# Editing an antibody against a nuclear transport factor 2 family protein

A tryptophan with charged loop residues for neighbors is the landmark of this site on the target, a nuclear transport factor 2 family protein from the Terrabacteria group. The binder is an antibody Fv. All structures and binding effects described here are computed, and none has been measured.

Target sequence: MSLLADHVRRFNEGVRTGDFSTMAAAFTEDAEMHFEGVPAGPFLGRDAIEAAYREQPPDDEVEIIGSEERDGVVIARYAWRRDNGRKAGEMRLYPRNRHIRKLVVTFE

Starting design: VH: EVQLVESGGGLVQPGGSLRLSCAASGFTFSRYNMHWVRQAPGKGLEWVAYINPRSGSTSYADSVKGRFTISADTSKNTAYLQMNSLRAEDTAVYYCARSDSGFPFGEWLAYWGQGTLVTVSS VL: DIQMTQSPSSLSASVGDRVTITCRASQSIVIFVAWYQQKPGKAPKLLIYSSNRLQSGVPSRFSGSRSGTDFTLTISSLQPEDFATYYCQQDLYPPYTFGQGTKVEIK

This is the structural model for those sequences.
């Protein structure tokens, strides 16, 4: 299906199982993961991304409450599953072919 | 049901040592960070240390660095706090807690034990 | 180290009152604040995490908000079981420091 839908599915599988290797494999080898407003990161490279999830795995699933595409960038509003649809932030997904080259996450 | 049970508190003289245990049940132990938080009589909460049982990664409050060591035994679902060179100001109720974590940050203490009292006195 | 300055140190209130407790972080911590309730002789209990997310099982009269480095816990209509001491904690970077606490007492 869409790269966004696949990412969310793989993220949520990782939350349930504790294993994020399948999610990380969907990133390009040189991928970047950024968190706006946080003075740490970015995480550079697929291996660094997987290591970050392994060190501090999220414990809630996410759902997409709206999305759009602009100039090849997927912009999605997300909510934590336990928050019953309340917007938690945005993710901006920069694809390369069928992989993720860059992901930017915000917190509200 | 998540349960955390502390043990090993007691009376100890200044300069002495004590090891606290936190027996955990009701969750996959290695998946979550374990913390110690203390509260001196009539005082507020003070974070002490955490451990990631998978990686062995740790961090300590400045007030205890070099004297306290947090560890975990995943085969026993137990976290430990080895406390050396104890001082009067270490007198407190010691709580263990399991955090839930946000990604890549966030470390909120969702589950707490009932605490064990450590008294450091001559 | 990040310091959390909590105010007031104590307050008196009646059942049904709206109660507001604030914490100020000494530097930017984005959303990374948790709020805890503690009753005498008991362990703390998590109420709010990530500034405004309600922990499971916590009544909806509890809410949290953020404005810059100022964080607020609100109890919309105080109940008898809410008389307790409340703590904020920053949870962005270790050491994960707590505020000094706010004691909420019966007027």
């Amino acid at each position: 299906m869409s790269l966004l839908a696949d990412h969310v599915r793989r993220f949520n599988e990782g939350v349930r199982t504790g294993d994020f290797s399948t999610m990380a494999a969907a990133f390009t080898e040189d991928a970047e993961m950024h968190f706006e407003g946080v003075p740490a990161g970015p995480f550079l490279g697929r291996d660094a991304i997987e290591a970050a999830y392994r060190e501090q795995p999220p414990d809630d699933e996410v759902e997409i409450i709206g999305s759009e595409e602009r100039d090849g960038v997927v912009i999605a509003r997300y909510a934590w599953r336990r928050d019953n649809g309340r917007k938690a932030g945005e993710m901006r997904l920069y694809p390369r072919n069928r992989h993720i080259r860059k992901l930017v996450v915000t917190f509200e | 049901e998540v349960q955390l049970v502390e043990s090993g508190g007691g009376l100890v003289q200044p300069g002495g040592s004590l090891r606290l245990s936190c027996a955990a049940s009701g969750f996959t132990f290695s998946r979550y960070n374990m913390h110690w938080v203390r509260q001196a009589p009539g005082k507020g909460l003070e974070w002490v240390a955490y451990i990631n049982p998978r990686s062995g990664s740790t961090s300590y409050a400045d007030s205890v660095k070099g004297r306290f060591t947090i560890s975990a035994d995943t085969s026993k679902n137990t976290a430990y706090l080895q406390m050396n060179s104890l001082r009067a100001e270490d007198t407190a109720v010691y709580y263990c807690a399991r955090s839930d974590s946000g990604f890549p940050f966030g470390e909120w203490l969702a589950y707490w034990g009932q605490g064990t009292l450590v008294t450091v006195s001559s | 180290d990040i310091q959390m300055t909590q105010s007031p140190s104590s307050l008196s209130a009646s059942v049904g009152d709206r109660v507001t407790i604030t914490c100020r972080a000494s530097q930017s911590i984005v959303i990374f604040v948790a709020w805890y309730q503690q009753k005498p002789g008991k362990a703390p209990k998590l109420l709010i995490y990530s500034s405004n997310r309600l922990q499971s099982g916590v009544p909806s009269r509890f809410s949290g908000s953020r404005s810059g480095t100022d964080f607020t816990l609100t109890i919309s209509s105080l109940q008898p079981e809410d008389f307790a001491t409340y703590y904020c904690q920053q949870d962005l970077y270790p050491p994960y420091t707590f505020g000094q606490g706010t004691k909420v007492e019966i007027k």

Numbering is sequential along each chain. H: and L: mark the antibody's heavy and light chains, and target residues have no prefix.

That tryptophan, Trp80, lies under CDR-L2, while CDR-H3 reaches an aromatic patch formed by Phe35, Tyr53 and Phe107. Each candidate is built on the working design, the best so far, and compared with it.

## 1. L:Arg53 to Ser

This CDR-L2 arginine forms salt bridges with Asp60 and Asp83 and rests on Trp80, close to the like charge of Arg82. The serine variant is predicted to bind more weakly than the working design. No reliable pose emerges, but serine plausibly lacks both the reach and the charge to engage the aspartates.

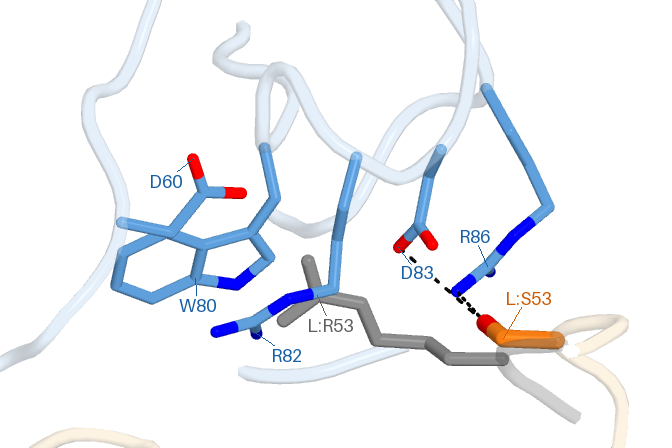
L:Arg53 to Ser beside Asp60, Trp80 and Asp83, with the old side chain gray, the new one orange and target residues blue. Here and below, any dashes link polar atoms that lie close in one sampled model; a bond that most other predictions lack is treated as absent in the text.

## 2. L:Arg53 to His

Here a ring replaces the arginine that spans Asp60, Trp80 and Asp83. Carrying histidine, the binder forms a weaker predicted interaction, and its placement is uncertain. Histidine is shorter and mostly neutral, so it probably cannot sustain the salt bridges.

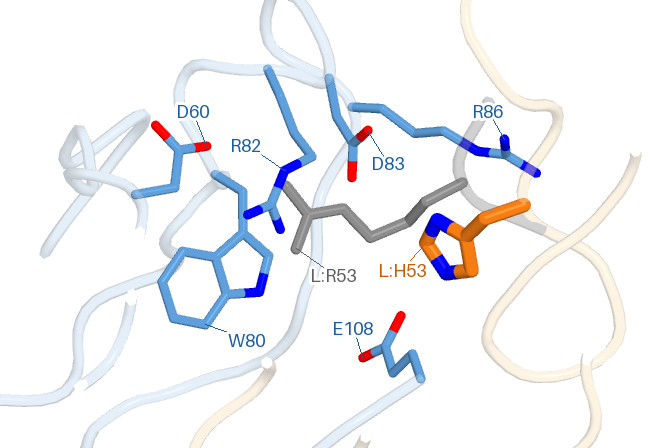
L:Arg53 to His near Asp60, Trp80, Arg82 and Asp83.

## 3. L:Asn52 to Glu

The neighboring asparagine hydrogen-bonds through its backbone to Arg86. In this binder, glutamate is predicted to reduce binding. The complex is too uncertain to read, though an added negative charge may sit poorly on a loop that faces Asp60 and Asp83.

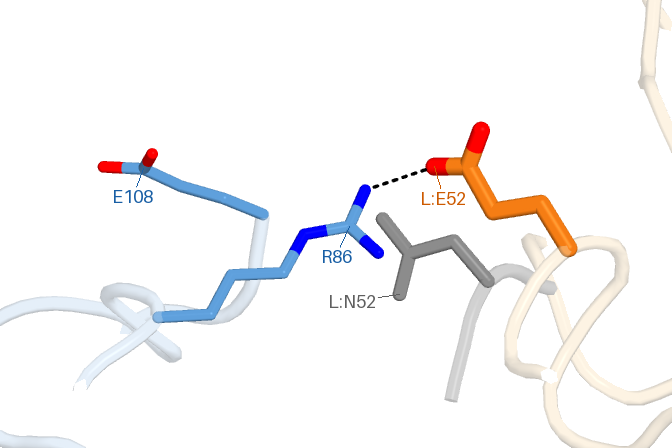
L:Asn52 to Glu near Arg86 and Glu108.

## 4. H:Arg54 to Leu and H:Phe103 to Arg

H:Arg54, in CDR-H2, hydrogen-bonds to the Glu55 backbone. H:Phe103, in CDR-H3, nestles among Met33, Phe35, Ala52, Tyr53 and Pro58. The computed consequence is weakened binding, with no dependable pose. Burying a charge in that hydrophobic pocket is probably costly, but leucine also gives up a hydrogen-bonding side chain, and the effects cannot be separated.

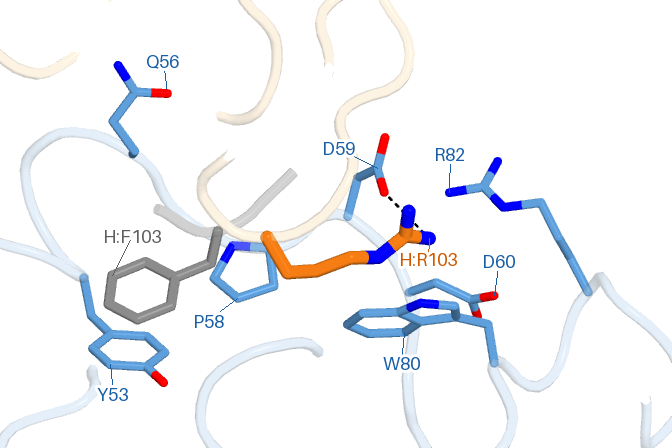
H:Phe103 to Arg with Tyr53, Pro58, Asp60 and Trp80.

## 5. L:Arg53 to Asn

A neutral amide takes the place of the arginine paired with Asp60 and Asp83. Set against the working design, this candidate's predicted binding is inferior, and its docking is unresolved. Hydrogen-bonding capacity alone seems a poor substitute for a long, charged side chain.

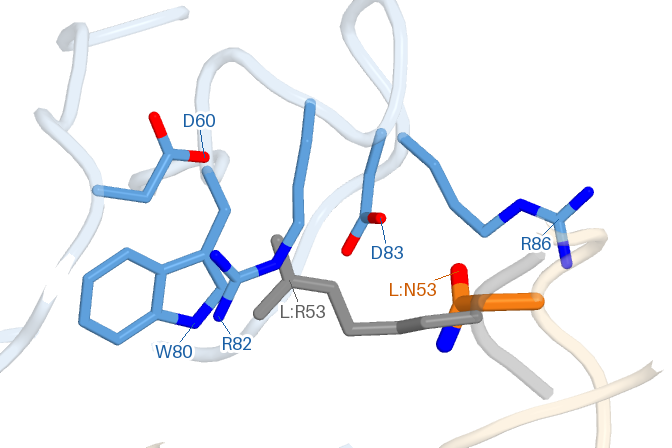
L:Arg53 to Asn near Asp60, Trp80 and Asp83.

## 6. H:Asn52 to His

This CDR-H2 asparagine hydrogen-bonds to the backbone of Glu55. The histidine variant is expected to bind more weakly.

The ring leans on Pro57 instead. H:Tyr32 and H:Ser101 pick up Asp59 and H:Phe105 reaches Phe35, while L:Asn52 lets go of Arg86. The added contacts apparently do not repay the lost hydrogen bonds.

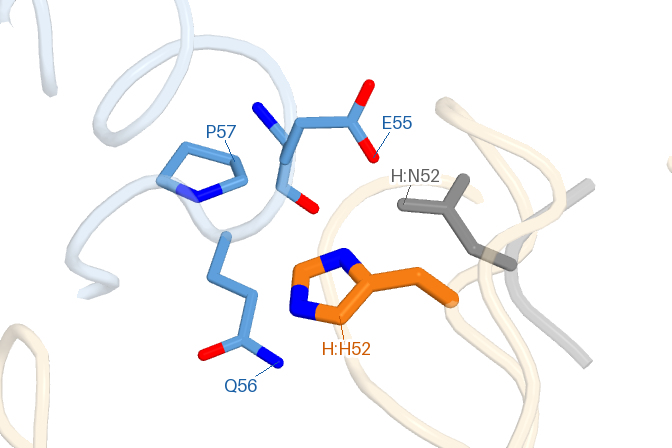
H:Asn52 to His beside Glu55, Gln56 and Pro57.

## 7. L:Arg53 to Leu

This edit puts pure hydrocarbon where arginine touches Trp80 and pairs with the aspartates. With leucine, the modelled interaction is far weaker, and no convincing pose is found. Leucine might suit the tryptophan, but it offers the carboxylates neither charge nor hydrogen bonds, which may be why it fares worse than the polar replacements.

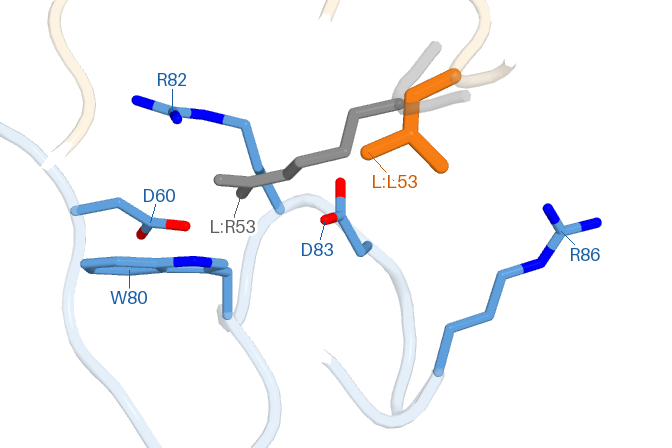
L:Arg53 to Leu near Asp60, Trp80 and Asp83.

## 8. L:Tyr93 to Lys

This CDR-L3 tyrosine lies against Pro39. Lysine reduces predicted binding and leaves the binder's position in doubt. Aromatic rings stack well on proline, and a flexible, charged chain probably covers it less well.

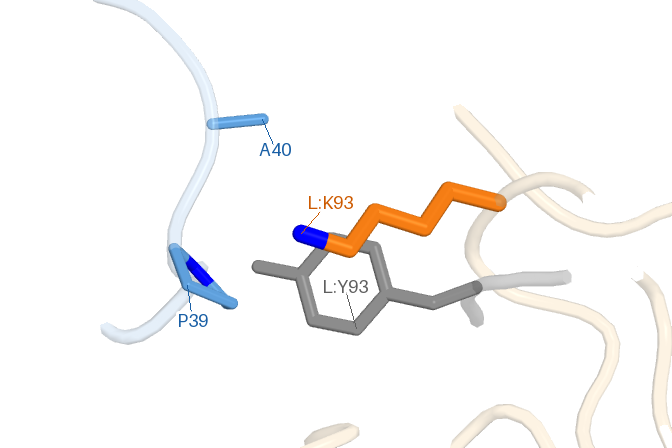
L:Tyr93 to Lys beside Pro39 and Ala40.

## 9. H:Ser101 to Lys and H:Phe105 to Val

In CDR-H3, the serine touches Gln56 and the phenylalanine covers Val38 and Ala40. The predicted consequence is greatly strengthened binding, and this becomes the working design.

Lysine keeps the Gln56 contact, and valine fits against Val38, Pro39 and Ala40. L:Val30 gains Phe107, L:Tyr49 hydrogen-bonds to Asp59, and L:Asn52 trades Arg86 for a hydrogen bond to Asp83, although L:Arg53 packs less against that aspartate. The smaller valine may let the antibody settle closer, and lysine may suit the acidic surroundings, but neither edit is tested alone.

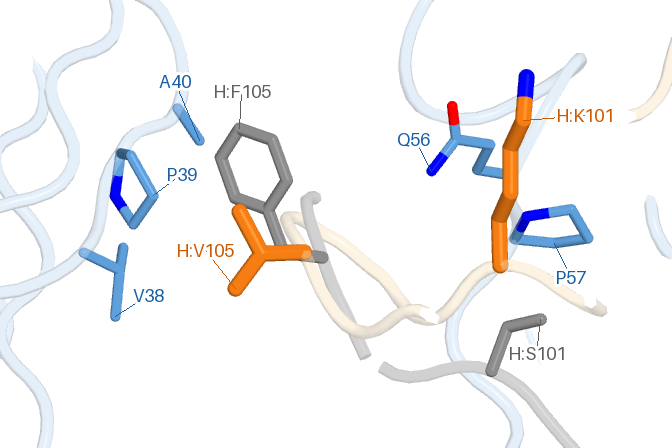
H:Phe105 to Val and H:Ser101 to Lys with Val38, Pro39, Ala40 and Gln56.

## 10. H:Pro104 to Trp

In the working design, this CDR-H3 proline contacts Phe35, Ala40 and Phe107. The tryptophan candidate's computed binding is markedly inferior.

The indole touches Phe35, Ala40, Phe43, Ala52, Tyr53 and Gln56, and H:Phe103 gains Phe11. However, H:Gly102 loses its backbone hydrogen bond to Gln56, H:Val105 leaves Pro39, and L:Phe32 leaves Val38. So bulky a ring probably pushes its neighbors out of register.

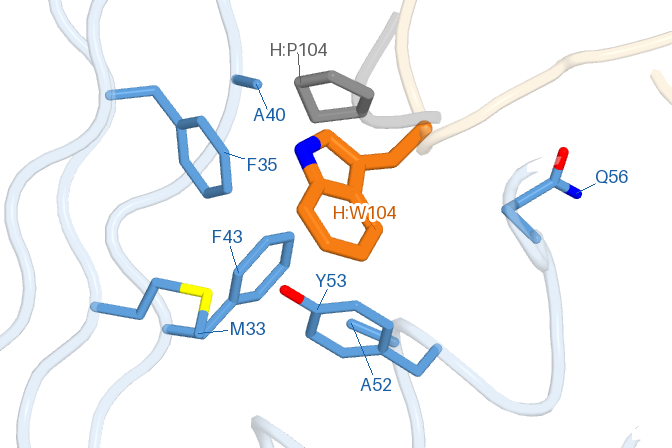
H:Pro104 to Trp among Phe35, Phe43, Ala52, Tyr53 and Gln56.

## 11. H:Phe103 to Arg and L:Leu92 to Phe

H:Phe103 now sits against Phe35, Tyr53 and Pro58, and L:Leu92, in CDR-L3, against Val38 and Pro39. This variant is expected to bind far more weakly, and no trustworthy pose emerges. Both candidates with arginine in the aromatic pocket lose ground, suggesting a mismatch, though crowding by the new phenylalanine could also contribute.

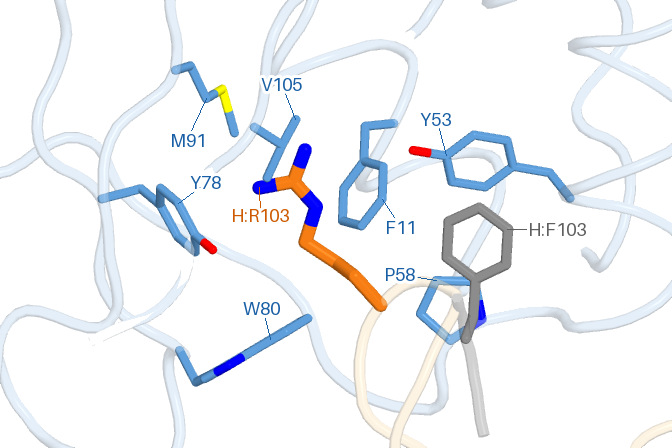
H:Phe103 to Arg with Phe11, Tyr53, Pro58 and Trp80.

## 12. H:Val105 to Glu and L:Leu92 to Ala

Both original residues cover Val38 and Pro39, and the valine also touches Ala40. Carrying these edits, the binder forms a weaker predicted interaction.

Glutamate retains only Pro39, which alanine merely grazes. L:Ile31 picks up Phe107 and Glu108, but L:Val30 leaves Phe107, and L:Asn52 switches from Asp83 back to Arg86. Uncovering the hydrophobic loop is the likely cost, and either edit could be responsible.

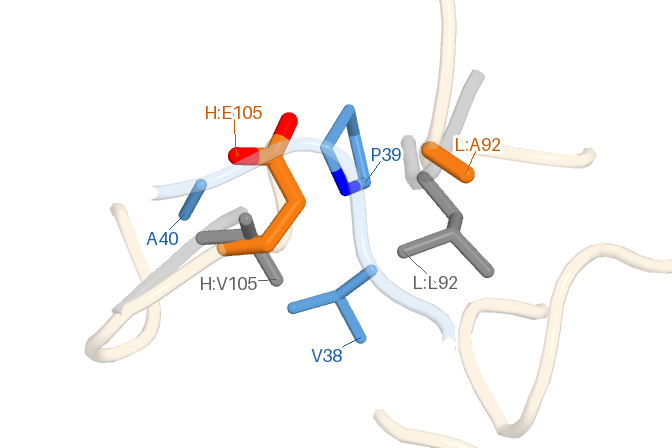
H:Val105 to Glu and L:Leu92 to Ala beside Val38, Pro39 and Ala40.

## 13. L:Ile31 to Val

This CDR-L1 isoleucine has no persistent contact with the target in the working design. Trimming it to valine boosts predicted binding, and the edit is carried forward. Valine makes no lasting contact either, so the interface does not explain the gain.

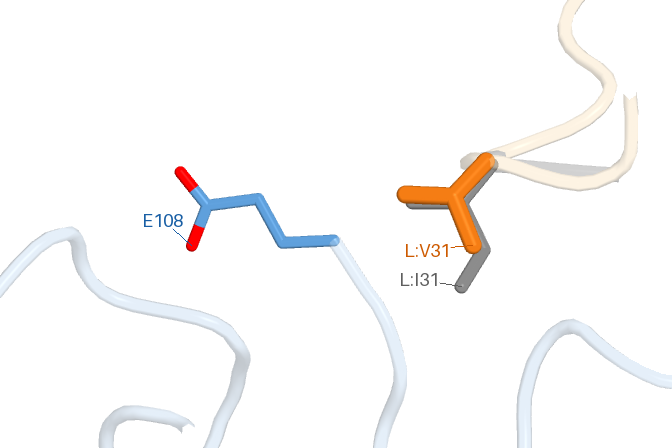
L:Ile31 to Val near Glu108.

## 14. H:Pro104 to Ile

The proline touches Phe35, Ala40 and Phe107, and its backbone hydrogen-bonds to Gln56. The computed consequence of isoleucine is strengthened binding, making this the working design.

Isoleucine contacts Phe35 and Ala52, keeps that hydrogen bond and adds one to the Gln56 backbone. H:Phe103 gains Phe11, Trp80 and Phe107, although H:Val105 loses Pro39 and Ala40, and L:Phe32 loses Val38. Replacing proline frees a backbone NH, and isoleucine probably exploits it without the crowding caused by tryptophan.

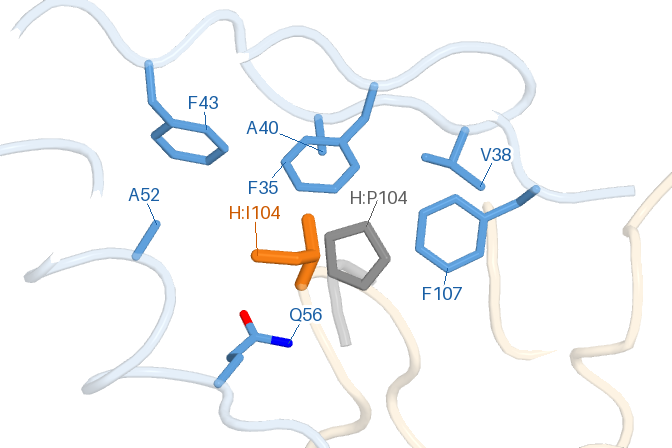
H:Pro104 to Ile with Phe35, Ala52, Gln56 and Phe107.

## 15. H:Ile104 to Val and L:Asn52 to Leu

The isoleucine rests on Phe35 and Ala52, and the asparagine hydrogen-bonds to Asp83. Against the working design, this candidate's predicted binding is far inferior, so neither edit is kept.

Valine preserves the Phe35 contact and the backbone bonds to Gln56 but falls short of Ala52. Leucine lies against Arg86 and cannot bond to Asp83, and L:Arg53 loses contact with Arg82. An underfilled pocket, the missing hydrogen bond or both could account for the drop.

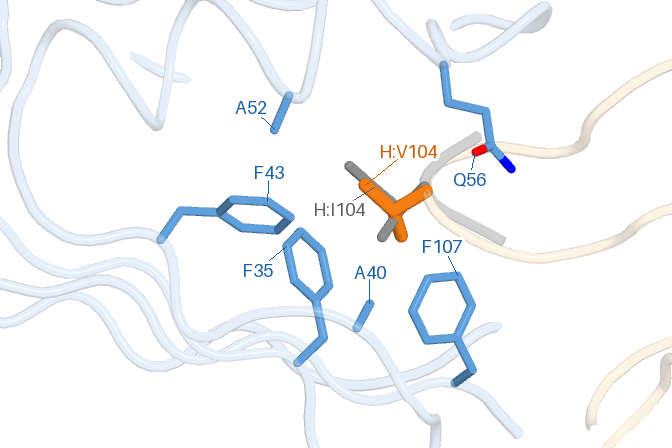
H:Ile104 to Val with Phe35, Ala52 and Gln56.

## What this target wants

The best design is candidate 14, which differs from the start by H:Lys101, H:Ile104, H:Val105 and L:Val31. Its interface is modelled with confidence, and its predicted binding is far stronger than the starting design's.

Final design: VH: EVQLVESGGGLVQPGGSLRLSCAASGFTFSRYNMHWVRQAPGKGLEWVAYINPRSGSTSYADSVKGRFTISADTSKNTAYLQMNSLRAEDTAVYYCARSDKGFIVGEWLAYWGQGTLVTVSS VL: DIQMTQSPSSLSASVGDRVTITCRASQSIVVFVAWYQQKPGKAPKLLIYSSNRLQSGVPSRFSGSRSGTDFTLTISSLQPEDFATYYCQQDLYPPYTFGQGTKVEIK

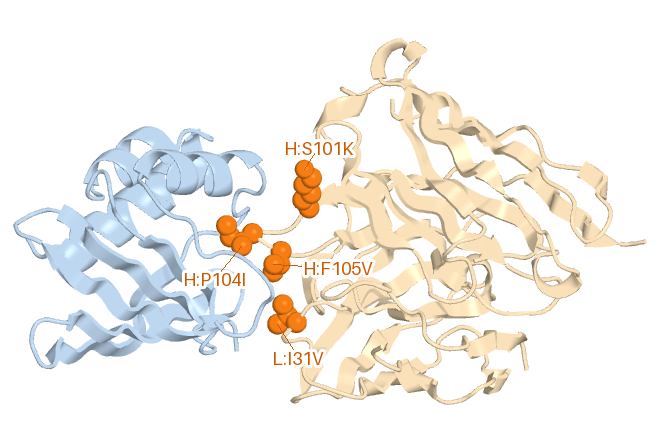
The whole final complex, with the target pale blue, the binder pale orange and the side chains that differ from the start as orange spheres.

The predictions favor a hydrophobic CDR-H3 tip, with H:Phe103 in the pocket lined by Phe11, Phe35, Tyr53, Trp80 and Phe107. Beside it, a medium-sized, branched H:Ile104 reaches Ala52, while its backbone and that of H:Gly102 hold Gln56. The loop at Val38 and Pro39 appears best covered by H:Val105, L:Leu92 and the ring of L:Tyr93.

Around this core, the models favor positive charges facing the target's acids. L:Arg53 pairs with Asp60 and Asp83, and in the final complex H:Lys101 and H:Arg54 pair with Glu55. Asparagine is preferred at both H:52 and L:52.

The predictions argue against a shorter, uncharged residue at L:53, tryptophan at H:104, glutamate at L:52 and lysine at L:93. Charges at H:103 and H:105 also look unfavorable, though these appear only alongside other edits.